# Design review: a three-helix minibinder against a Photorhabdus DUF4942 protein

The target is a DUF4942 domain-containing protein from Photorhabdus; the sequence used may be one domain of it.

Target sequence: MFNSEIIRKVEILKTNPALAEFIDDISLEKTANAFNNLSFDPESRGLWCQLDYAWRLCDQKNLILKRIETAQQRGEIVAEDWELQFDNWFKSFRNRMKTSFESYMSTMSSCANPVITGSANFPVERMRRKGRIAEDKYTQIDEYARKAPERFLRRIIPFGDGTNILSNAPNAFELLITEIAQLENSHTKMVGANKIIRKTL

Starting binder, 74 residues: MDEFVSKLISAIKKMARFFLENGDEELADEVLELMAEVENVVDENDDDDEELPFFRDVLERLRQLMRRFEERNR

Modelled complex:
């Protein structure tokens, strides 16, 4: 029973009401069950997982909206349909975050700590490998949560990073063609490297 | 791949600004839409083997945009 965690959740939502929009996307019961074999207090870990998810969504939503407001105040170029683009992107971001957390929890549910489950015939190498997979999944969540908003902002505020423009250079067209050629060369090298890797696997 | 994607996005943004400063809003919009396609593919991050053919297509489309600009401004 999650009585103390429910009370703690209510207190947190009183001071952070924006979290209420997202926090139940991730089921407290399912998140706690994911930690049953890893934690002495799986209900507290489940609440932490709900909060981590909800805070990331709230923080990134607020950062994006604040950055767009700042861009408008500074007279920066902002996509005219940015509100529609944001609504669509945030819906996709929220869904991807939810499924990524669910994938992380699925991997966590297959992990065990021998202190908690008992050590008899414990498959140490299999559990260590699953622990690394879970850690990698959480790292990917963290990277996605940080990078996806930045990519979205680059799309709707494309010159906000002070992109250097060579249009006043007498050879700006040729410089752009040269950059494309360099990218084509890099692409060719990557295709060749992948072909070699496939032959050796 | 992260370095390649970073350089590709930078080149696209330079091209978009070049088109805008030369008064071609249509080409600038097209190349920014291409940037959005690149960002979406990278966000999915499903398979490097599928990304390489896509990036070749992007580079060919960048060359086509530059040719269209050259034809309009000769």
């Amino acid at each position: 029973m999650f009585n103390s965690e429910i009370i703690r959740k209510v207190e947190i939502l009183k001071t952070n009401p924006a979290l209420a929009e997202f926090i139940d996307d991730i089921s407290l019961e399912k998140t706690a069950n994911a930690f049953n074999n890893l934690s002495f207090d799986p209900e507290s870990r489940g609440l932490w997982c709900q909060l981590d998810y909800a805070w990331r969504l709230c923080d990134q939503k607020n950062l994006i909206l604040k950055r767009i407001e700042t861009a408008q105040q500074r007279g920066e170029i902002v996509a005219e349909d940015w509100e529609l683009q944001f609504d669509n992107w945030f819906k996709s971001f929220r869904n991807r975050m939810k499924t990524s957390f669910e994938s992380y929890m699925s991997t966590m549910s297959s992990c065990a700590n021998p202190v908690i489950t008992g050590s008899a015939n414990f498959p140490v190498e299999r559990m260590r490998r699953k622990g690394r997979i879970a850690e990698d999944k959480y790292t990917q969540i963290d990277e996605y949560a940080r990078k996806a908003p930045e990519r979205f902002l680059r799309r709707i505020i494309p010159f906000g990073d002070g992109t250097n423009i060579l249009s006043n250079a007498p050879n700006a067209f040729e410089l752009l063609i040269t950059e494309i050629a360099q990218l084509e060369n890099s692409h060719t090298k990557m295709v060749g490297a992948n072909k070699i890797i496939r032959k050796t696997l | 791949m992260d370095e390649f994607v970073s350089k590709l996005i930078s080149a696209i943004k330079k091209m978009a600004r070049f088109f805008l400063e030369n008064g071609d809003e249509e080409l600038a919009d097209e190349v920014l839409e291409l940037m959005a396609e690149v960002e979406n593919v990278v966000d999915e991050n499903d398979d490097d083997d599928e990304e390489l053919p896509f990036f070749r297509d992007v580079l060919e489309r960048l060359r086509q945009l530059m040719r269209r600009f050259e034809e309009r401004n000769r």

All structures here are computed models, and each rise or fall in binding reflects how favourably a structure prediction model judged that variant's interface; nothing was measured.

## 1. D49N/L62W

Bottom line on D49N/L62W: poorer predicted binding. Both positions lie on helix 3 of the binder. In the starting design, D49 hydrogen-bonded to the target's N194 and formed a salt bridge with its R198, while L62 rested against the target's I180. The model did not place either new side chain with confidence, so their contacts can't be read. Asparagine has no charge and cannot keep a salt bridge with R198, and tryptophan is much bulkier than leucine. Either change could have contributed, and this design doesn't separate them. The starting design remained the incumbent.

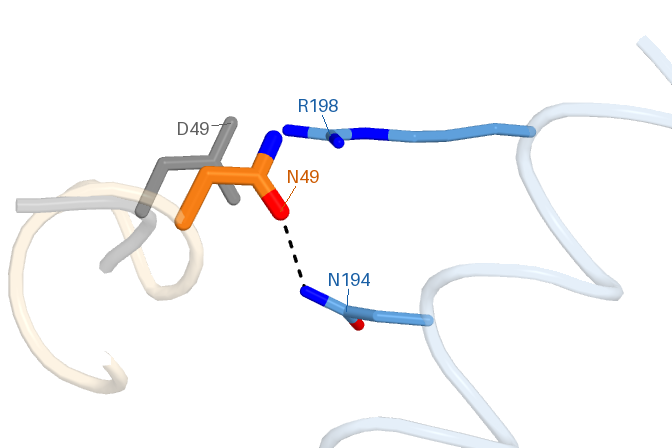
Close-up of D49N, with the old side chain in gray, the new one in orange and the target's N194 and R198 in blue. Dashes in these pictures mark polar contacts in a single prediction; the text counts only contacts that most of the models share.

## 2. K13Q

K13Q in the binder, when compared with the incumbent, produced roughly equivalent predicted binding. K13 sits in the middle of helix 1, where its positive charge paired with the target's D161. The replacement gave up that salt bridge, since glutamine is neutral, and Q13 lay against the target's R154 instead. The likely reading is that the lysine's ion pair was contributing little, so losing it cost little. The incumbent was kept, with its lysine.

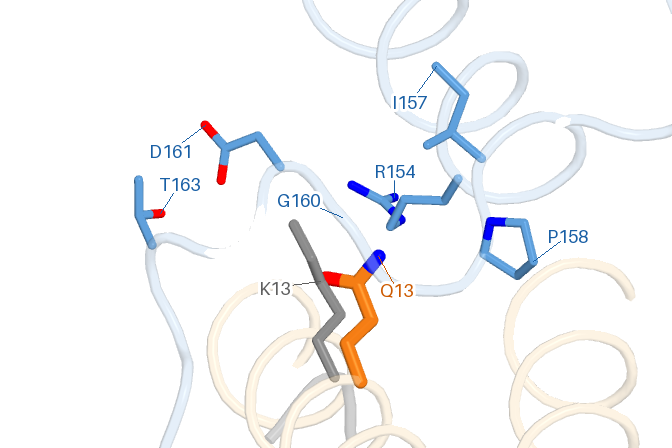
Close-up of K13Q, with the target's R154, I157, P158, G160, D161 and T163.

## 3. E39D

The E39D variant binds the target about equally, probably. E39 is on helix 2, facing a basic stretch of the target: it rested against R151 and made a salt bridge with R154. Aspartate carries the same negative charge on a side chain one carbon shorter, and in the model it held both contacts. Keeping the charge is the plausible reason that so little changed. The incumbent stayed in place, with glutamate at 39.

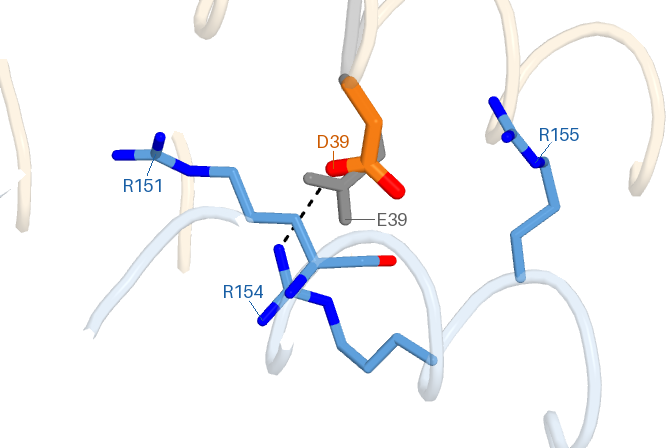
Close-up of E39D, with the target's R151, R154 and R155.

## 4. F18W

Bottom line on F18W: poorer predicted binding. F18, on helix 1, sat among the target's A172, F173 and L176, a greasy patch well suited to an aromatic ring. W18 touched the same three residues, so the direct contacts alone don't explain the drop. Elsewhere, the binder's D43 gained a salt bridge with the target's K147, while R63 no longer rested against E184. Tryptophan is larger than phenylalanine, and one inference is that the extra bulk fitted this spot less comfortably. The phenylalanine stayed in the incumbent.

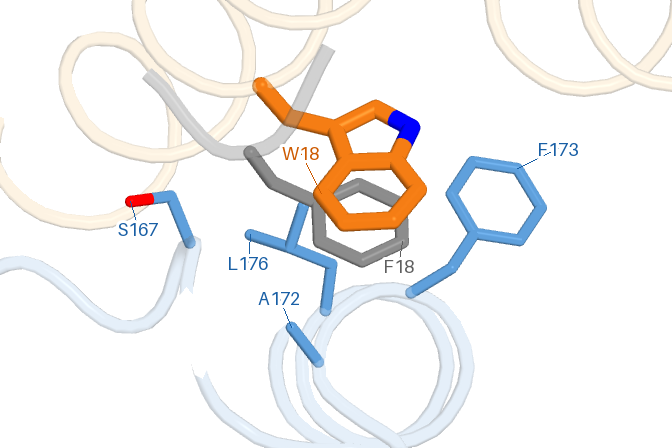
Close-up of F18W, with the target's S167, A172, F173 and L176.

## 5. E39R/R63I

E39R/R63I in the binder, when compared with the incumbent, produced looser predicted binding. E39 on helix 2 had its salt bridge with the target's R154 and lay against R151. R63 on helix 3 paired with the target's E184 and also rested on I180. Neither new side chain was placed with confidence. Still, the chemistry is unfavourable on both sides: arginine at 39 brings positive charge towards the target's arginines, and isoleucine at 63 has no charge to offer E184. The two effects can't be told apart here. Neither replacement was adopted.

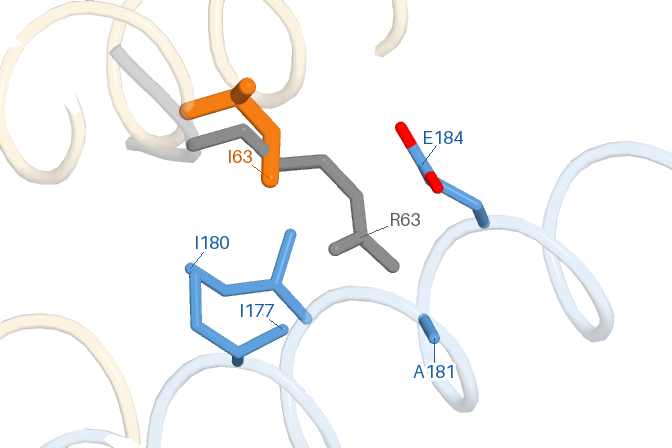
Close-up of R63I, with the target's I177, I180, A181 and E184.

## 6. K13V/K14N

The K13V/K14N variant binds the target about equally, probably. These neighbours on helix 1 each began with a salt bridge, K13 to the target's D161 and K14 to its E179. V13 turned to greasy contact with the target's P158 and F159. N14 hydrogen-bonded to E179 and rested against L166, and the binder's A11 also came up against E179. Both ion pairs were gone, yet the prediction barely moved, perhaps because the nonpolar and hydrogen-bonding contacts made up for them. Both lysines were retained in the incumbent.

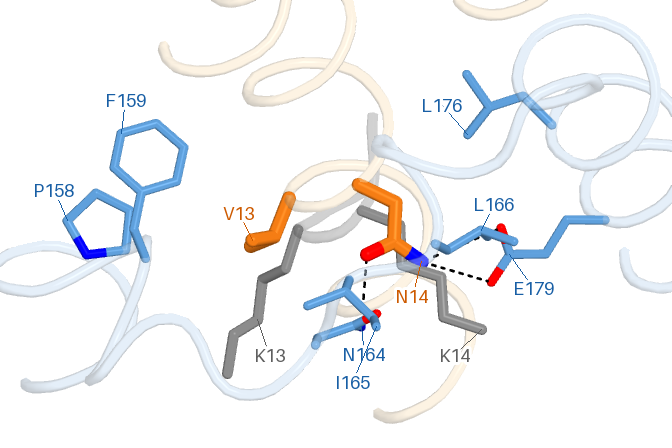
Close-up of K13V/K14N, with the target's P158, F159, N164, I165, L166, L176 and E179.

## 7. K14E

Bottom line on K14E: predicted binding essentially unaffected. This replacement reversed the charge at a helix 1 position that had paired with the target's E179. E14 kept only slight contact with the target, around G160, N164, I165 and L176. Its neighbour K13 also changed partners, leaving D161 to hydrogen-bond through its side chain to the backbone of the target's I157 and to rest on P158 and F159. Those new contacts may have offset the lost salt bridge. The incumbent went on unchanged, with K14.

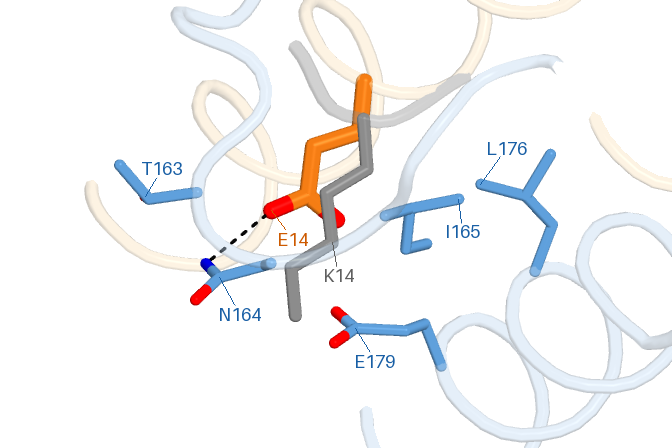
Close-up of K14E, with the target's T163, N164, I165, L176 and E179.

## 8. E44R

E44R in the binder, when compared with the incumbent, produced about the same predicted binding. E44 lies towards the end of helix 2 and only grazed the target's R96. Arginine there made no lasting contact with the target. Swapping a negative charge for a positive one near an arginine sounds costly, but there was hardly any contact to lose, which probably explains the flat result. Glutamate stayed at 44 in the incumbent.

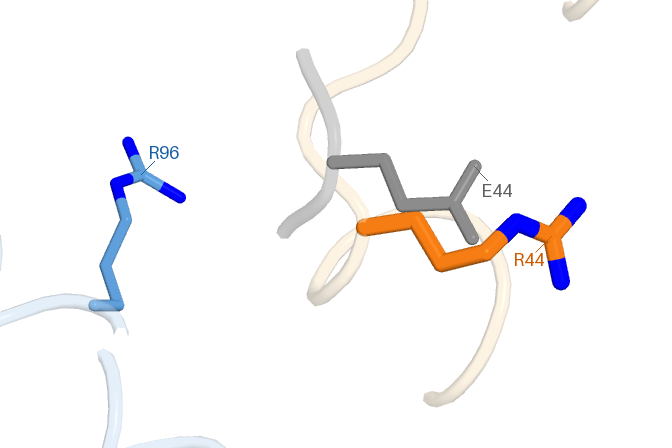
Close-up of E44R, with the target's R96.

## 9. I9L/K13Q

The I9L/K13Q variant binds the target better, probably. Both positions are on helix 1. I9 had only grazed the target's R154, whereas L9 lay firmly against it. K13 gave up its salt bridge with D161, and Q13 hydrogen-bonded through its side chain to the backbone of the target's I157 and P158 while resting on P158 and F159. The binder's R17 also gained a salt bridge with the target's E76. K13Q alone had been roughly neutral and had placed the glutamine against R154, so the gain probably depends on I9L, either by itself or in combination; I9L was not tried alone. Both replacements were carried forward, making this the new incumbent.

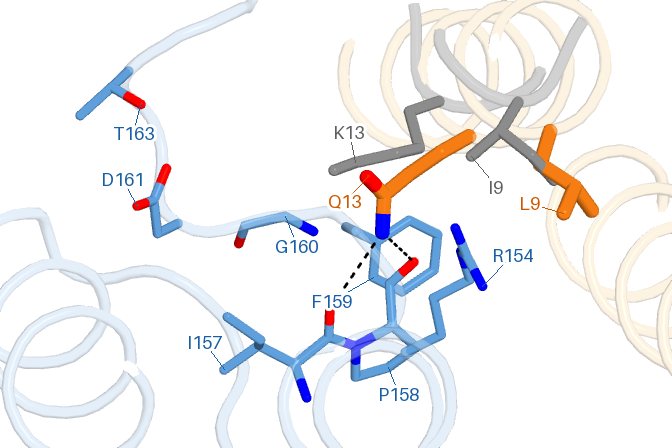
Close-up of I9L/K13Q, with the target's R154, I157, P158, F159, G160, D161 and T163.

## 10. F4Y

Bottom line on F4Y: little change in predicted binding. F4, near the start of helix 1, sat against the target's L183, S186, H187 and M190. Tyrosine kept all of those contacts, and its side chain added a hydrogen bond to the backbone of L183. Elsewhere, the binder's L52 lost its contact with N194 and L62 its contact with I180. The added polar contact may simply have been balanced by those losses. The incumbent kept F4.

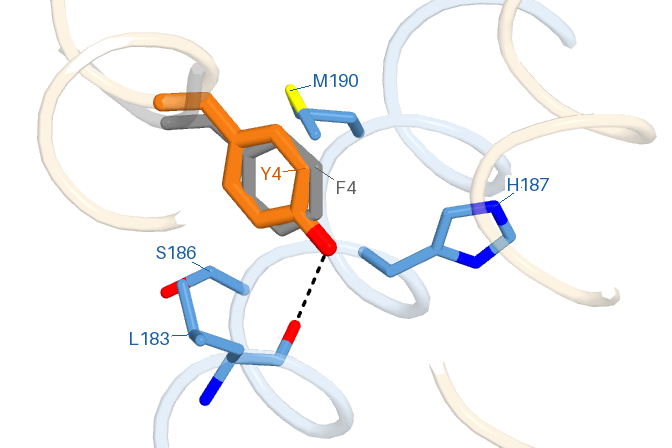
Close-up of F4Y, with the target's L183, S186, H187 and M190.

## 11. L9F/M35Y

L9F/M35Y in the binder, when compared with the incumbent, produced far looser predicted binding. L9 on helix 1 and M35 on helix 2 had both rested against the target's R154. F9 moved to R151, and Y35 made only slight contact with R151 and R154. Q13 also lost its hydrogen bonds to the backbone of I157 and P158, along with its contact with P158. Two larger, rigid rings may have been hard to fit where flexible side chains had been, though the design doesn't show which one did the damage. The incumbent held on to L9 and M35.

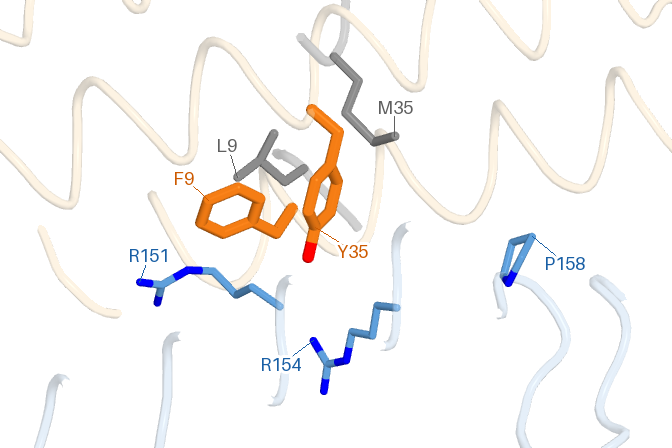
Close-up of L9F/M35Y, with the target's R151, R154 and P158.

## 12. E21L

The E21L variant binds the target worse, probably. E21 is near the end of helix 1 and had no lasting contact with the target. L21 did gain one, lying against S167 and N168, and the binder's K14 and R17 picked up contacts with S167, K14 through its backbone. Against that, R17 lost its salt bridge with the target's E76, and N40 lost its hydrogen bond to R151. A likely reading is that greasy contact with polar residues was a poor exchange for those polar links. E21 stayed in the incumbent.

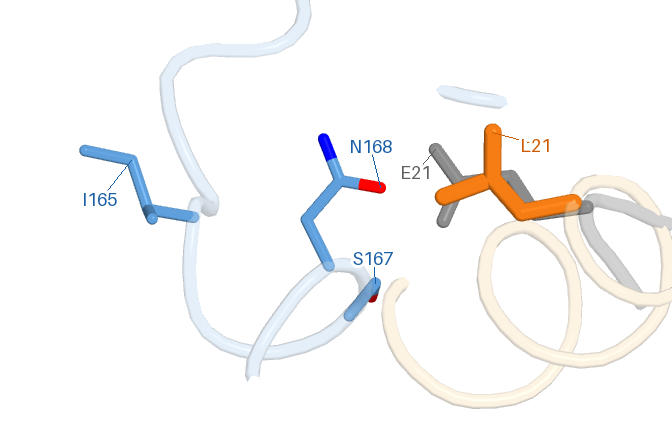
Close-up of E21L, with the target's I165, S167 and N168.

## 13. E39R

Bottom line on E39R: far poorer predicted binding. In the incumbent, E39 on helix 2 rested against the target's R151 and R154 and formed a salt bridge with R154. R39 made no lasting contact, and the whole binder shifted in the model. With that shift, Q13 lost its backbone hydrogen bonds to I157 and P158, and R17 its salt bridge with E76; D49 coming up against R198 did not compensate. Like charges repel, so an arginine facing two arginines is the probable cause. Here E39R was the only change, so the loss belongs to it. The incumbent kept its glutamate.

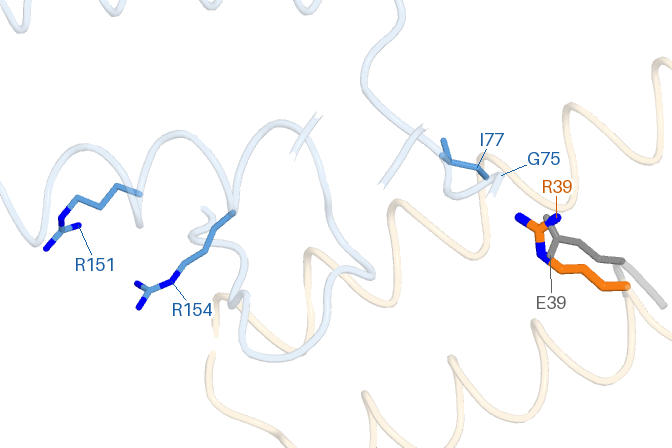
Close-up of E39R, with the target's G75, I77, R151 and R154.

## 14. D43E/M66I

D43E/M66I in the binder, when compared with the incumbent, produced about equivalent predicted binding. D43 on helix 2 formed a salt bridge with the target's R151; glutamate kept it and also rested against that residue. M66 on helix 3 lay against F173, L176 and I177, while I66 lay against F173 and I180. L62 lost its contact with I180. Each replacement preserved the character of the original, acidic for acidic and greasy for greasy, which may be why the pair was tolerated. The incumbent was left as it was.

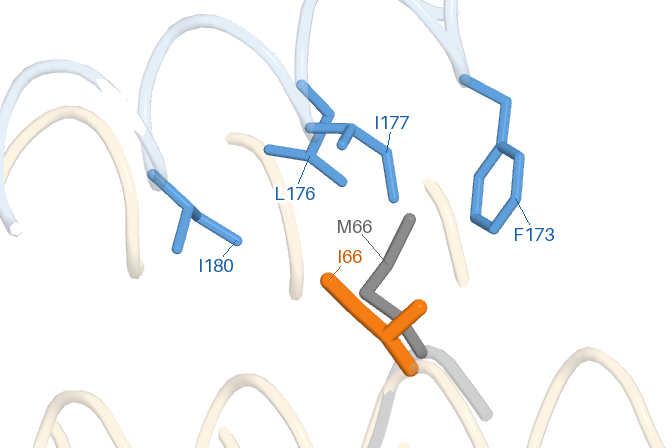
Close-up of M66I, with the target's F173, L176, I177 and I180.

## 15. E21K

The E21K variant binds the target better, probably. The glutamate near the end of helix 1 had made no lasting contact, and K21 only brushed the target's N168. The other recorded change was the binder's R17, which came to rest against S167. These contacts are modest, and they don't fully explain the gain. What can be said is that a positive charge was favoured here over a negative one. E21K was carried forward alongside I9L and K13Q, giving a new incumbent.

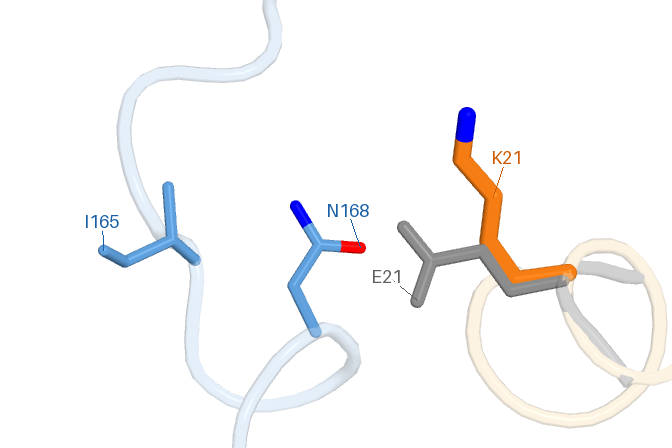
Close-up of E21K, with the target's I165 and N168.

## 16. F4Y/S6D

Bottom line on F4Y/S6D: far poorer predicted binding. Near the start of helix 1, Y4 again kept the contacts of F4 with the target's L183, S186, H187 and M190, and added its side-chain hydrogen bond to the backbone of L183. S6 had touched nothing lasting, while D6 formed a salt bridge with the target's K147. Despite those local gains, R17 lost its salt bridge with E76, and Q13 and A28 came away from F159. F4Y had been roughly neutral in the earlier incumbent, which points suspicion at S6D, but S6D was never tried alone. The contacts don't show why the rest of the interface loosened. Neither replacement was kept.

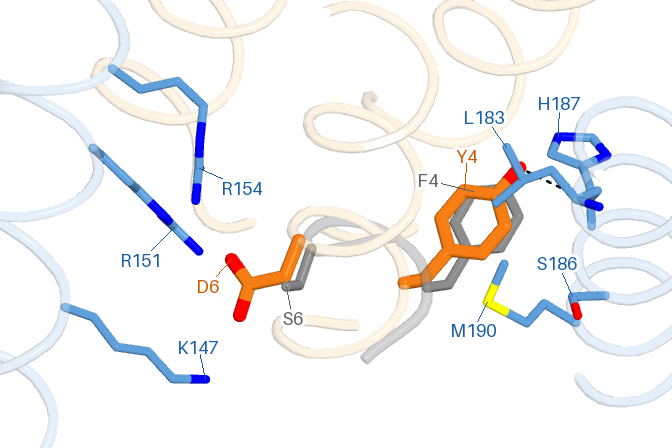
Close-up of F4Y/S6D, with the target's K147, R151, R154, L183, S186, H187 and M190.

## 17. E39Q/E70D

E39Q/E70D in the binder, when compared with the incumbent, produced far looser predicted binding. E39 on helix 2 was now forming salt bridges with both R151 and R154 of the target. Q39, being neutral, lost both and instead hydrogen-bonded through its side chain to the backbone of R151, resting on R151 and R155. On helix 3, D70 stayed against F173 just as E70 had. L9 and V42 gained contact with R151, and N40 a hydrogen bond to R155, but R17 lost its salt bridge with E76, and Q13 and A28 lost F159. The missing charge at 39 is a reasonable suspect, though the pairing leaves some doubt. The incumbent kept both glutamates.

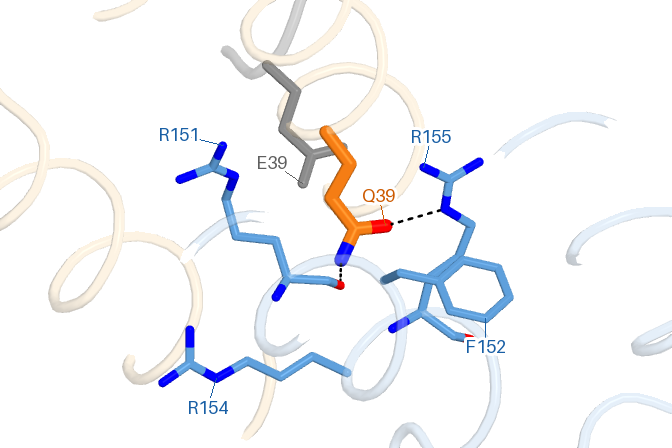
Close-up of E39Q, with the target's R151, F152, R154 and R155.

## 18. K14H/M66L

The K14H/M66L variant binds the target about equally, probably. K14 on helix 1 had a salt bridge with the target's E179 and also lay against N164. H14 hydrogen-bonded to both of those residues and rested on N164 and L166. On helix 3, L66 kept M66's contacts with F173 and L176 and exchanged I177 for I180. Polar contact at 14 and greasy contact at 66 both survived, which fits the flat prediction. The incumbent stood.

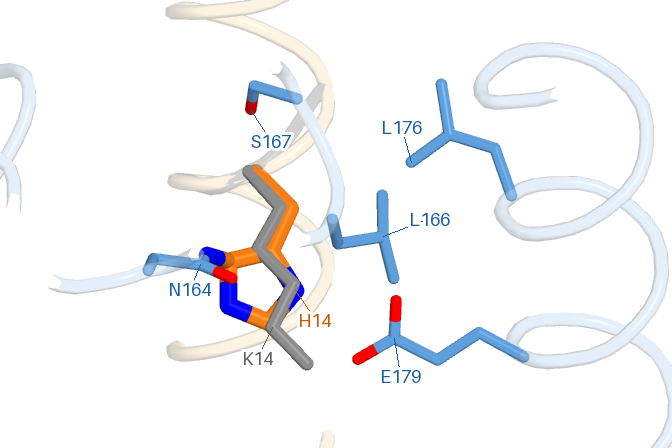
Close-up of K14H, with the target's N164, L166, S167, L176 and E179.

## The design that came out best

The best design carries I9L, K13Q and E21K, and its predicted binding is far better than that of the starting design. In its model, L8 rests against L183, Q13 reaches the backbone of I157 and P158, R17 pairs with E76, and E39 pairs with R151 and R154. Whether it binds in reality is unknown.

Final binder: MDEFVSKLLSAIQKMARFFLKNGDEELADEVLELMAEVENVVDENDDDDEELPFFRDVLERLRQLMRRFEERNR

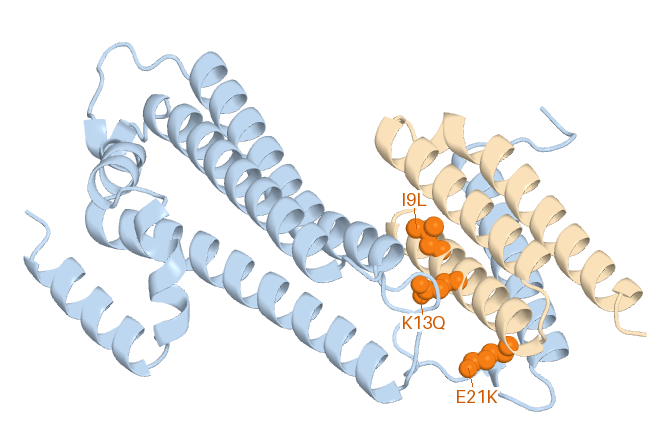
The whole final complex, with the target in pale blue, the binder in pale orange and the side chains that differ from the start as orange spheres.

## What this target wants from a binder

The predictions favor an acid opposite the target's R151 and R154. At position 39, aspartate did as well as glutamate, arginine alone was far worse, and neutral glutamine was far worse in company with E70D. At 43, either acid seems acceptable, though glutamate was tried only with M66I.

They also favor greasy side chains along the target's F173, L176, I180 and L183. Position 18 suits phenylalanine better than tryptophan. Position 4 accepts phenylalanine or tyrosine, and 66 appears to accept methionine, isoleucine or leucine, the last two tried only alongside other changes.

On helix 1, leucine at 9 with glutamine at 13 is the favored pair near R154 and the loop from I157 to F159. Glutamine alone brought no clear gain. Position 21 favors lysine over glutamate, and leucine did worse than glutamate. Position 14 is forgiving, with lysine, glutamate and, in paired designs, asparagine and histidine all performing similarly. Position 44 matters little.

What to avoid is positive charge at 39 and, more tentatively, the large rings tried together at 9 and 35, aspartate at 6, and the D49N/L62W and E39R/R63I pairs. It is also worth watching R17: its salt bridge with E76 disappeared in several of the weaker designs, although that may be a symptom rather than a cause. A new local contact was not enough to predict a gain if it came with losses elsewhere in the interface.